# Nanobody variants against a ribonuclease P protein

Target, the ribonuclease P protein component from the Parcubacteria group (possibly one domain of it): MLAKKYRLPVHKIFKIRGRTSGNNYFSVKITGNTLGFNRFGAVIGAKVSKKAVVRNKLRRLIFNTVRQNYKNMESPSGLDVLIIMKPAAVNLSEQEIKNLIIGALQRYVQ

Starting nanobody (VHH): EVQLVESGGGLVQPGGSLRLSCAASGRTLSSGVIAWFRQAPGQEREFVAGIHFLEKKTLYADSVRGRFTNSRDNSKNTLYLQMNSLRAEDTAVYYCAADPFGPSNRMSDESQYLYWGQGTLVTVSS

A model of the two together, with the target as the first chain:
Amino acid sequence: MLAKKYRLPVHKIFKIRGRTSGNNYFSVKITGNTLGFNRFGAVIGAKVSKKAVVRNKLRRLIFNTVRQNYKNMESPSGLDVLIIMKPAAVNLSEQEIKNLIIGALQRYVQ
Amino acid sequence: EVQLVESGGGLVQPGGSLRLSCAASGRTLSSGVIAWFRQAPGQEREFVAGIHFLEKKTLYADSVRGRFTNSRDNSKNTLYLQMNSLRAEDTAVYYCAADPFGPSNRMSDESQYLYWGQGTLVTVSS
Repeated sequence: MLAKKYRLPVHKIFKIRGRTSGNNYFSVKITGNTLGFNRFGAVIGAKVSKKAVVRNKLRRLIFNTVRQNYKNMESPSGLDVLIIMKPAAVNLSEQEIKNLIIGALQRYVQ
Repeated sequence: EVQLVESGGGLVQPGGSLRLSCAASGRTLSSGVIAWFRQAPGQEREFVAGIHFLEKKTLYADSVRGRFTNSRDNSKNTLYLQMNSLRAEDTAVYYCAADPFGPSNRMSDESQYLYWGQGTLVTVSS
């Protein structure tokens, strides 16, 4: 599980105002921070699943994928990165979701 | 981090065929968009063909539709461009480009692509 230090606090999730990029399955919002490390948030809305247990499982999948595939969280120009799952992604396998998250990390976080 | 290496260019007569390859390191071909662009001497780089494997969408420039075909070999992490019925105006350096997260509705937009190969020259001449 991604360490709490590297997760966006809940109050920041609703305030993040940055460039939005995305595809049919995920949107990504990115803004700079002054912390010297990257932080990640994950939003899975009710349109993806009405069941909280499913949404929490998907959130854990996203955070574990970040932890397993991006070890250098320290960055002089740190980023706050919000990953937003769209309803179409519910039809993807876990591996397809992981691959998309890895792609987002390659594209925006390096 | 991701490297793209094109191969398969060469000299061919009009009406001939060539198959270009784009070998990718990493996972670029599994979740994003990958495309071919070309640049003829004195011309701007133009889109040729693109594919988004996860969204299952393909796009071809009008000038190559019906003659060129994109395909992928996932086991070799390789994109292919089969070029048939080649014409003199197809003469160009062909570039492979990839974006690991890009949407399928911007495949022809050169600015979308994060990774680019070095290019392979195709000359169609009698």

The site combines a helical face of the target, including E96, N99, L100, G103, Q106 and R107, with the strand and loop from S21 to V28. The binder's CDR1 meets the helix, CDR2 lies by target Y25, and CDR3 sets F101 between helix and loop. Numbering is sequential along each chain, not by an antibody scheme.

All structures and outcomes here are computed predictions, untested by experiment. Each variant is made from the running best, initially the starting nanobody, and compared with it.

## 1. F53L and P100G

Binder F53, in CDR2, has no lasting target contact, while P100, in CDR3, rests on target G103. The pair is computed to be strongly unfavorable. The model cannot place the variant reliably. Glycine may loosen CDR3, but either mutation could be responsible.

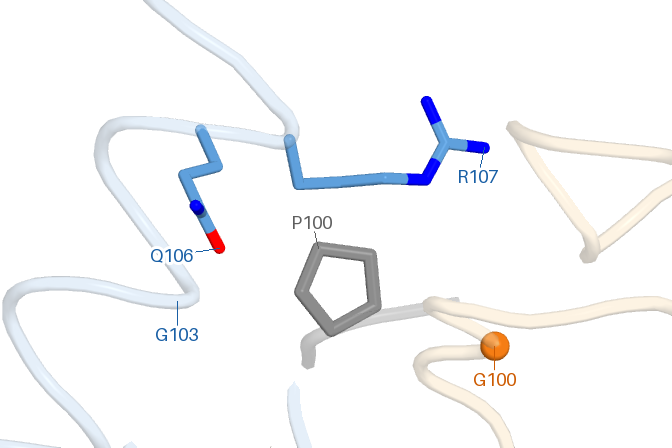
P100G near target G103, Q106 and R107, laid onto the earlier pose, with the old side chain gray, the new one orange and target residues blue. Throughout, dashed lines are the polar contacts of just the one model drawn; the text follows the consensus of the predictions, so the two can differ.

## 2. P100S

Serine alone replaces the proline lying against target G103. Predicted binding is reduced. S100 keeps that contact and hydrogen bonds to the G103 backbone, and binder E55 gains a bond to the backbone of target N24. These gains perhaps fail to repay the loss of a nonpolar ring.

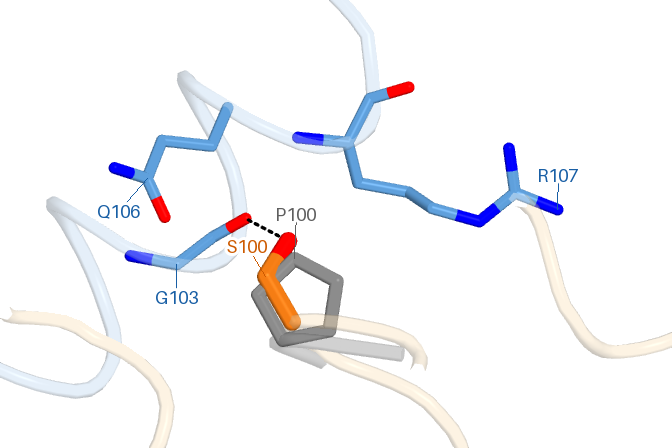
P100S with target G103, Q106 and R107.

## 3. L54E

In CDR2, L54 touches target Y25, E96 and L100, and its backbone hydrogen bonds to Y25. With glutamate, the nanobody is expected to be a much weaker binder. No dependable pose emerges, plausibly because a negative charge suits neither the nonpolar patch nor the nearby E96.

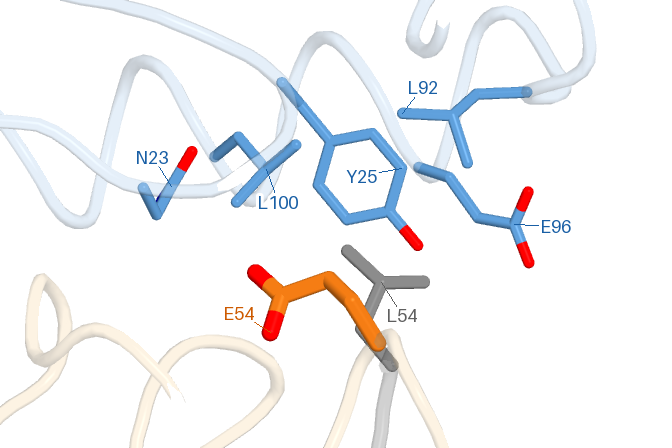
L54E laid onto the earlier pose, with target Y25, L92, E96 and L100.

## 4. Y115E

Binder Y115, at the end of CDR3, only grazes target Q106. The mutation is predicted to be deleterious. E115 holds no lasting contact, so the aromatic ring may help cover the interface edge or support the loop.

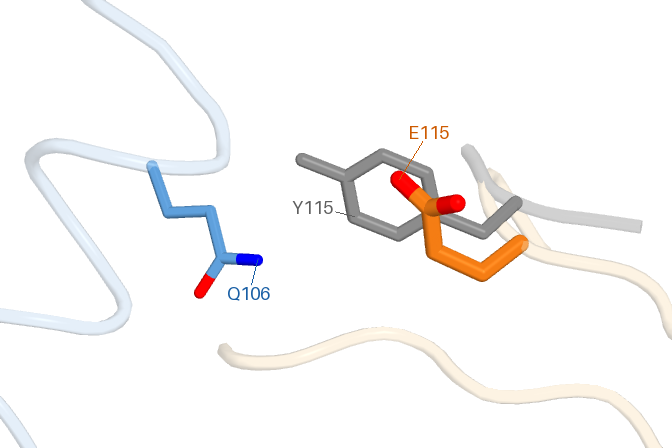
Y115E beside target Q106.

## 5. S31V

In CDR1, S31 sits against target N99 and L100 and hydrogen bonds to the N99 backbone. Predicted binding is improved, and this variant becomes the running best. V31 gives up the hydrogen bond but keeps both neighbors and reaches target E96. A compact nonpolar group probably covers this part of the helix better than a hydroxyl.

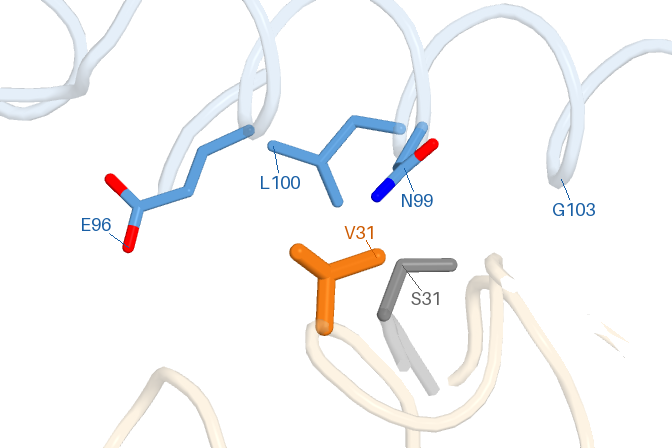
S31V with target E96, N99 and L100.

## 6. P103F

Binder P103, in CDR3, leans on target N23. By the model, the phenylalanine variant is far less likely to bind. Its placement is uncertain; the larger ring may crowd the target loop, or CDR3 may need proline's constraint.

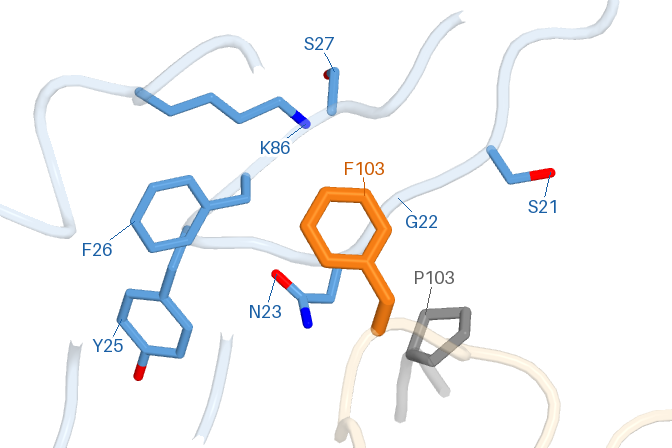
P103F laid onto the earlier pose, near target G22, N23 and Y25.

## 7. V31Y and G102V

Binder V31 covers target E96, N99 and L100, while G102, in CDR3, brushes target N23. Together the mutations are computed to be highly unfavorable. The complex has no trustworthy pose. Both add bulk, and crowding at either position could explain the result.

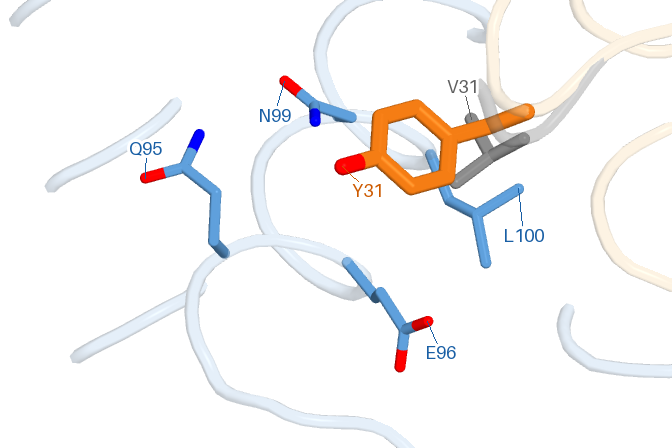
V31Y with target E96, N99 and L100.

## 8. D99E and P100N

In CDR3, D99 forms a salt bridge with target R107, and P100 contacts target G103. This variant is expected to be a weaker binder. E99 keeps the bridge, but N100 only skims the helix. Binder T28 loses target I102 and Q106, while R27 picks up I102 and Y115 bonds to Q106. Retaining the charge pair seems insufficient, though the two mutations cannot be judged separately.

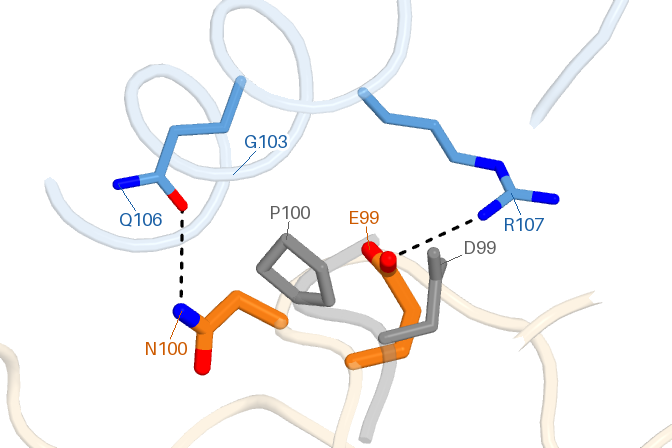
D99E and P100N with target G103, Q106 and R107.

## 9. P100F

Phenylalanine takes the place of the proline on target G103. The mutation is predicted to be beneficial and joins S31V in the running best.

F100 makes only light contact with target N99, L100, G103 and Q106. The clearer change is in CDR1: binder R27 now lies against target I102 and hydrogen bonds to Q106 and the N99 backbone, while T28 loses its contacts and V31 leaves target E96. The benefit may therefore be indirect, through how CDR1 settles on the helix.

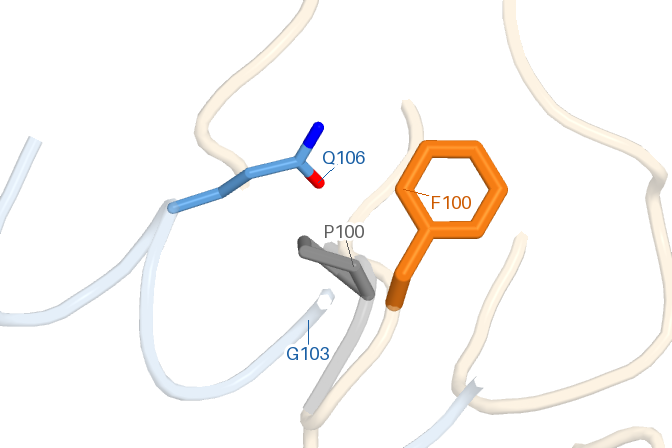
P100F with target G103 and Q106.

## 10. L54F and L114I

Binder L54 nestles among target Y25, L92, E96 and L100, and L114, in CDR3, touches target Q106. Predicted binding is sharply reduced. The model finds no convincing arrangement. Both replacements remain hydrophobic, so shape probably matters at one or both positions.

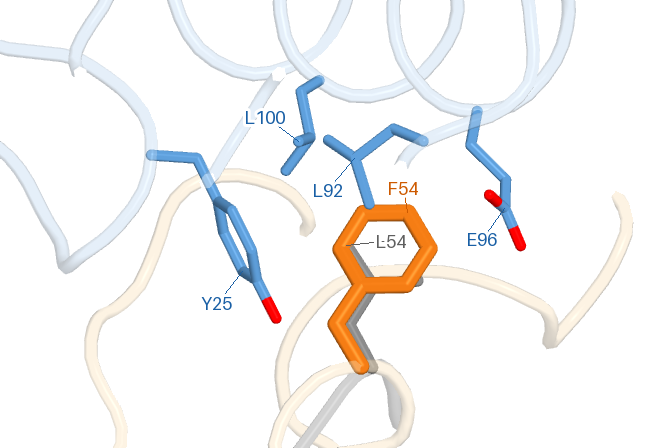
L54F with target Y25, L92, E96 and L100.

## 11. V33Q and G102F

Neither V33 in CDR1 nor G102 in CDR3 has a persistent target contact in the running best. The combination is predicted to be severely deleterious. No reliable pose results, and lost contacts cannot explain why. Altered loop shape is possible, especially beside binder F101.

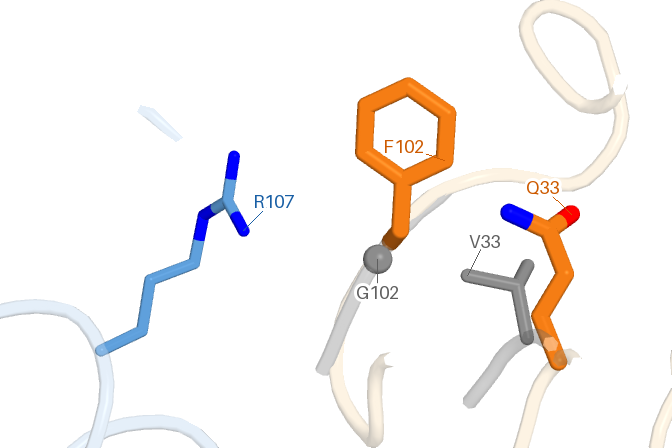
V33Q and G102F with target R107.

## 12. F100Y

A hydroxyl is added to binder F100, which lightly touches target N99, L100, G103 and Q106. The model rates this variant much less likely to bind. Y100 no longer reaches Q106, and binder R106 comes close to the like-charged target R107, although V31 and L54 gain contacts. Repulsion or a poorly accommodated hydroxyl might contribute, but the contacts do not fully explain so large a drop.

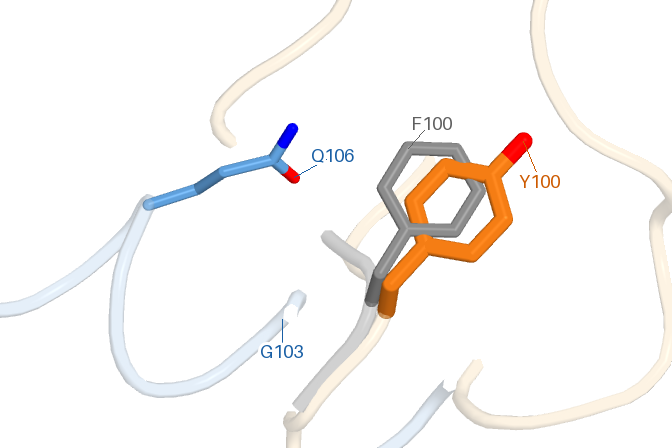
F100Y with target G103 and Q106.

## 13. H52R and Y115F

H52, in CDR2, grazes target Y25, and binder Y115 now lies against target Q106 and hydrogen bonds to it. The pair is computed to be favorable, and both mutations enter the running best.

R52 has no lasting target contact, and F115 stays on Q106 without the hydrogen bond. Binder V31 regains target E96, and P103 shifts from target N23 to R107. A small reseating of the loops may account for the gain, but neither mutation can take the credit alone.

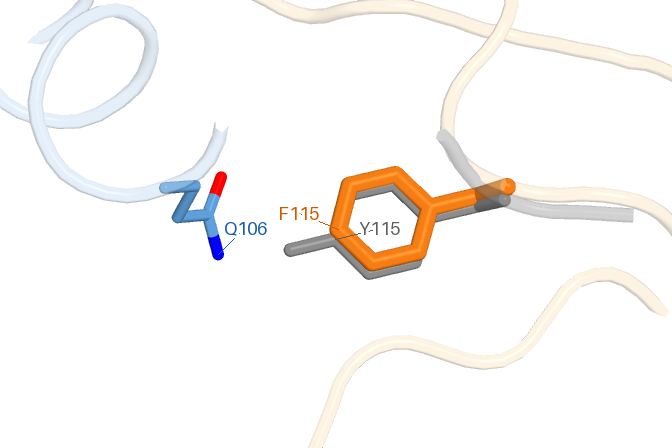
Y115F beside target Q106.

## 14. R27L and F115Y

Binder R27 spans target I102 and Q106, hydrogen bonding to Q106 and the N99 backbone, while F115 also rests on Q106. Predicted binding is reduced. Y115 recovers its hydrogen bond, but L27 falls away from the target. Losing arginine's reach is a plausible cause, though this variant does not isolate it.

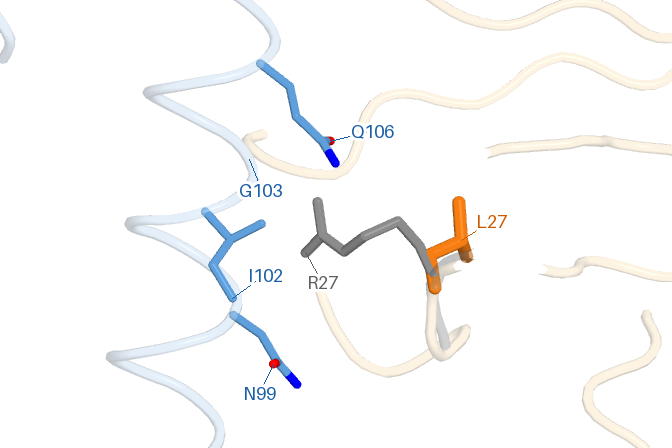
R27L with target N99, I102 and Q106.

## 15. R27E

Here only R27 changes, the residue linking CDR1 to target N99, I102 and Q106. Glutamate is expected to make a weaker binder. It barely reaches those residues and forms neither hydrogen bond, which suggests that the position needs a long hydrogen bond donor.

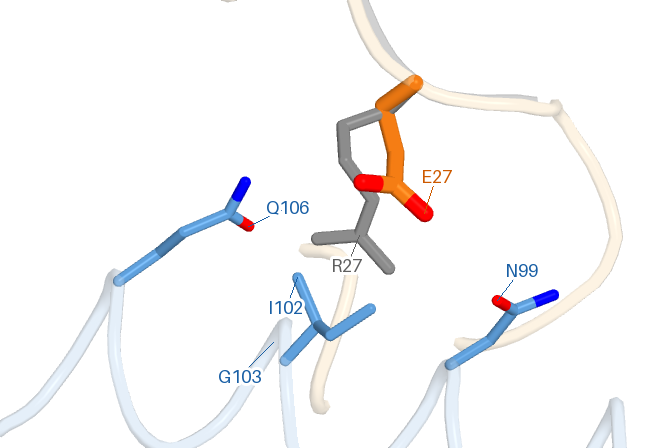
R27E with target N99, I102 and Q106.

## 16. D99G

Glycine replaces the binder aspartate paired with target R107. The mutation is predicted to be strongly deleterious. The model no longer settles on a pose. Removing the carboxylate rules out the salt bridge, a likely anchor, and glycine may also slacken CDR3.

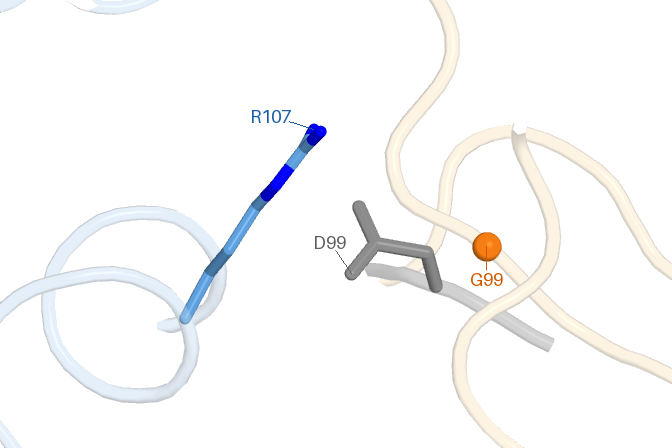
D99G with target R107.

## 17. P103F

This mutation returns in a background where binder P103 rests on target R107. It is computed to be unfavorable, though less severely than before. F103 only brushes target G22, N23 and R107, while binder F101 and Q112 gain contacts with R107. Proline's compact, rigid shape appears to suit both backgrounds better.

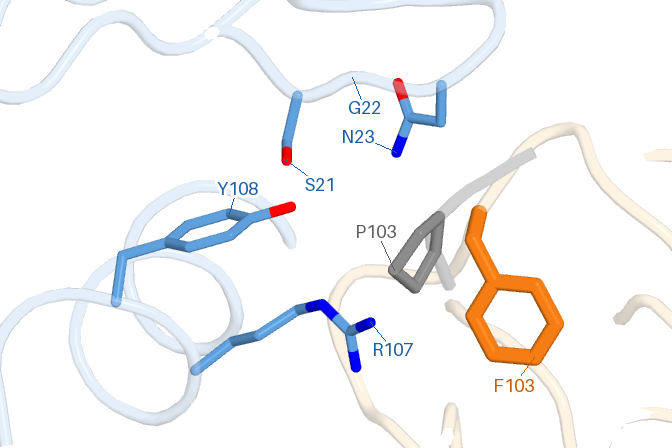
P103F with target G22, N23 and R107.

## 18. V31S

The original serine replaces binder V31, which sits on target E96, N99 and L100. Predicted binding is greatly reduced. The pose becomes unreliable, although the starting design docked with serine here. The accumulated mutations may have made the interface more dependent on valine's nonpolar contact.

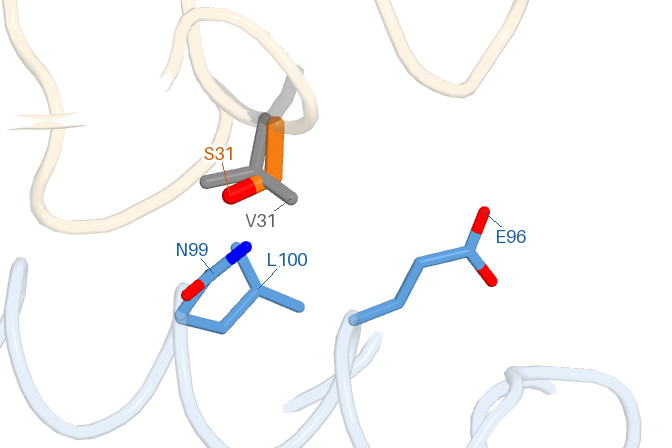
V31S laid onto the earlier pose, with target E96, N99 and L100.

## 19. E55H and D99Y

In CDR2, E55 hydrogen bonds to target N24 and touches Y25, while binder D99 pairs with target R107. By the model, this variant is far less likely to bind. It has no credible pose. Losing the salt bridge may be enough, as D99G suggests, so the effect of E55H remains unknown.

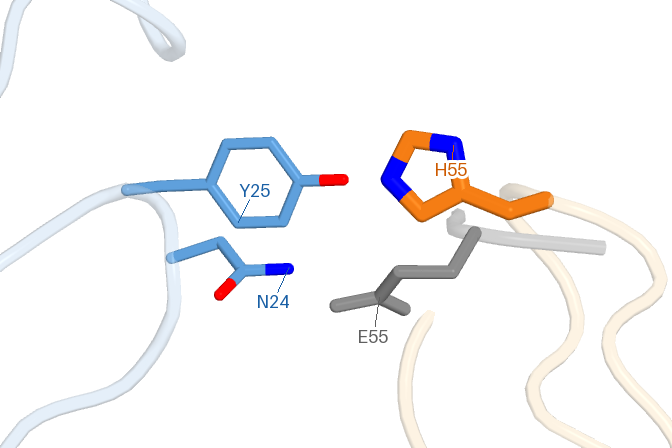
E55H laid onto the earlier pose, with target N24 and Y25.

## The resulting design

The overall best is variant 13, carrying S31V, H52R, P100F and Y115F. It is expected to be a much stronger binder than the starting nanobody, and its interface is modelled with confidence.

Final sequence: EVQLVESGGGLVQPGGSLRLSCAASGRTLSVGVIAWFRQAPGQEREFVAGIRFLEKKTLYADSVRGRFTNSRDNSKNTLYLQMNSLRAEDTAVYYCAADFFGPSNRMSDESQYLFWGQGTLVTVSS

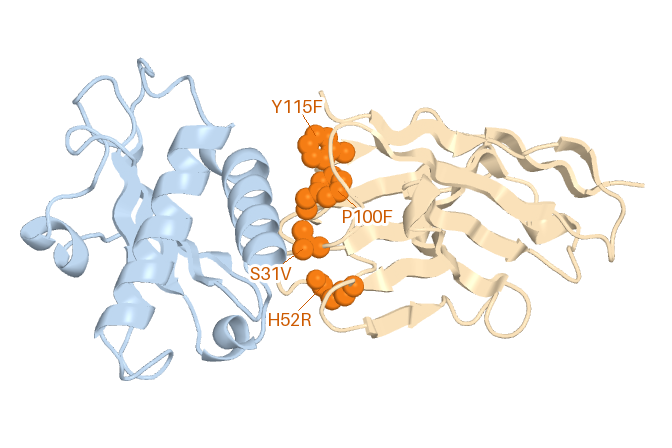
The whole final complex, with the target pale blue, the binder pale orange and side chains that differ from the start as orange spheres.

## What this target wants

The predictions favor a nonpolar center. Binder F101, never mutated here, lies between the target's G22 to F26 segment and helical L100, G103, A104 and Y108. Beside it, compact V31 and L54 cover the patch around target L100. Around this center, the model favors an acid at binder 99 facing target R107 and arginine at 27 reaching target N99 and Q106. Binder E55 holds target N24, while L114 and F115 cover Q106.

Within CDR3, the predictions prefer phenylalanine at 100, proline at 103 and an aromatic ring over glutamate at 115. They argue against a negative charge at binder 27 or 54, serine at 31, serine or tyrosine at 100, and removing the acid at 99. Extra bulk at binder 31, 54 or 102 also looks risky, though it was tried only in paired mutations.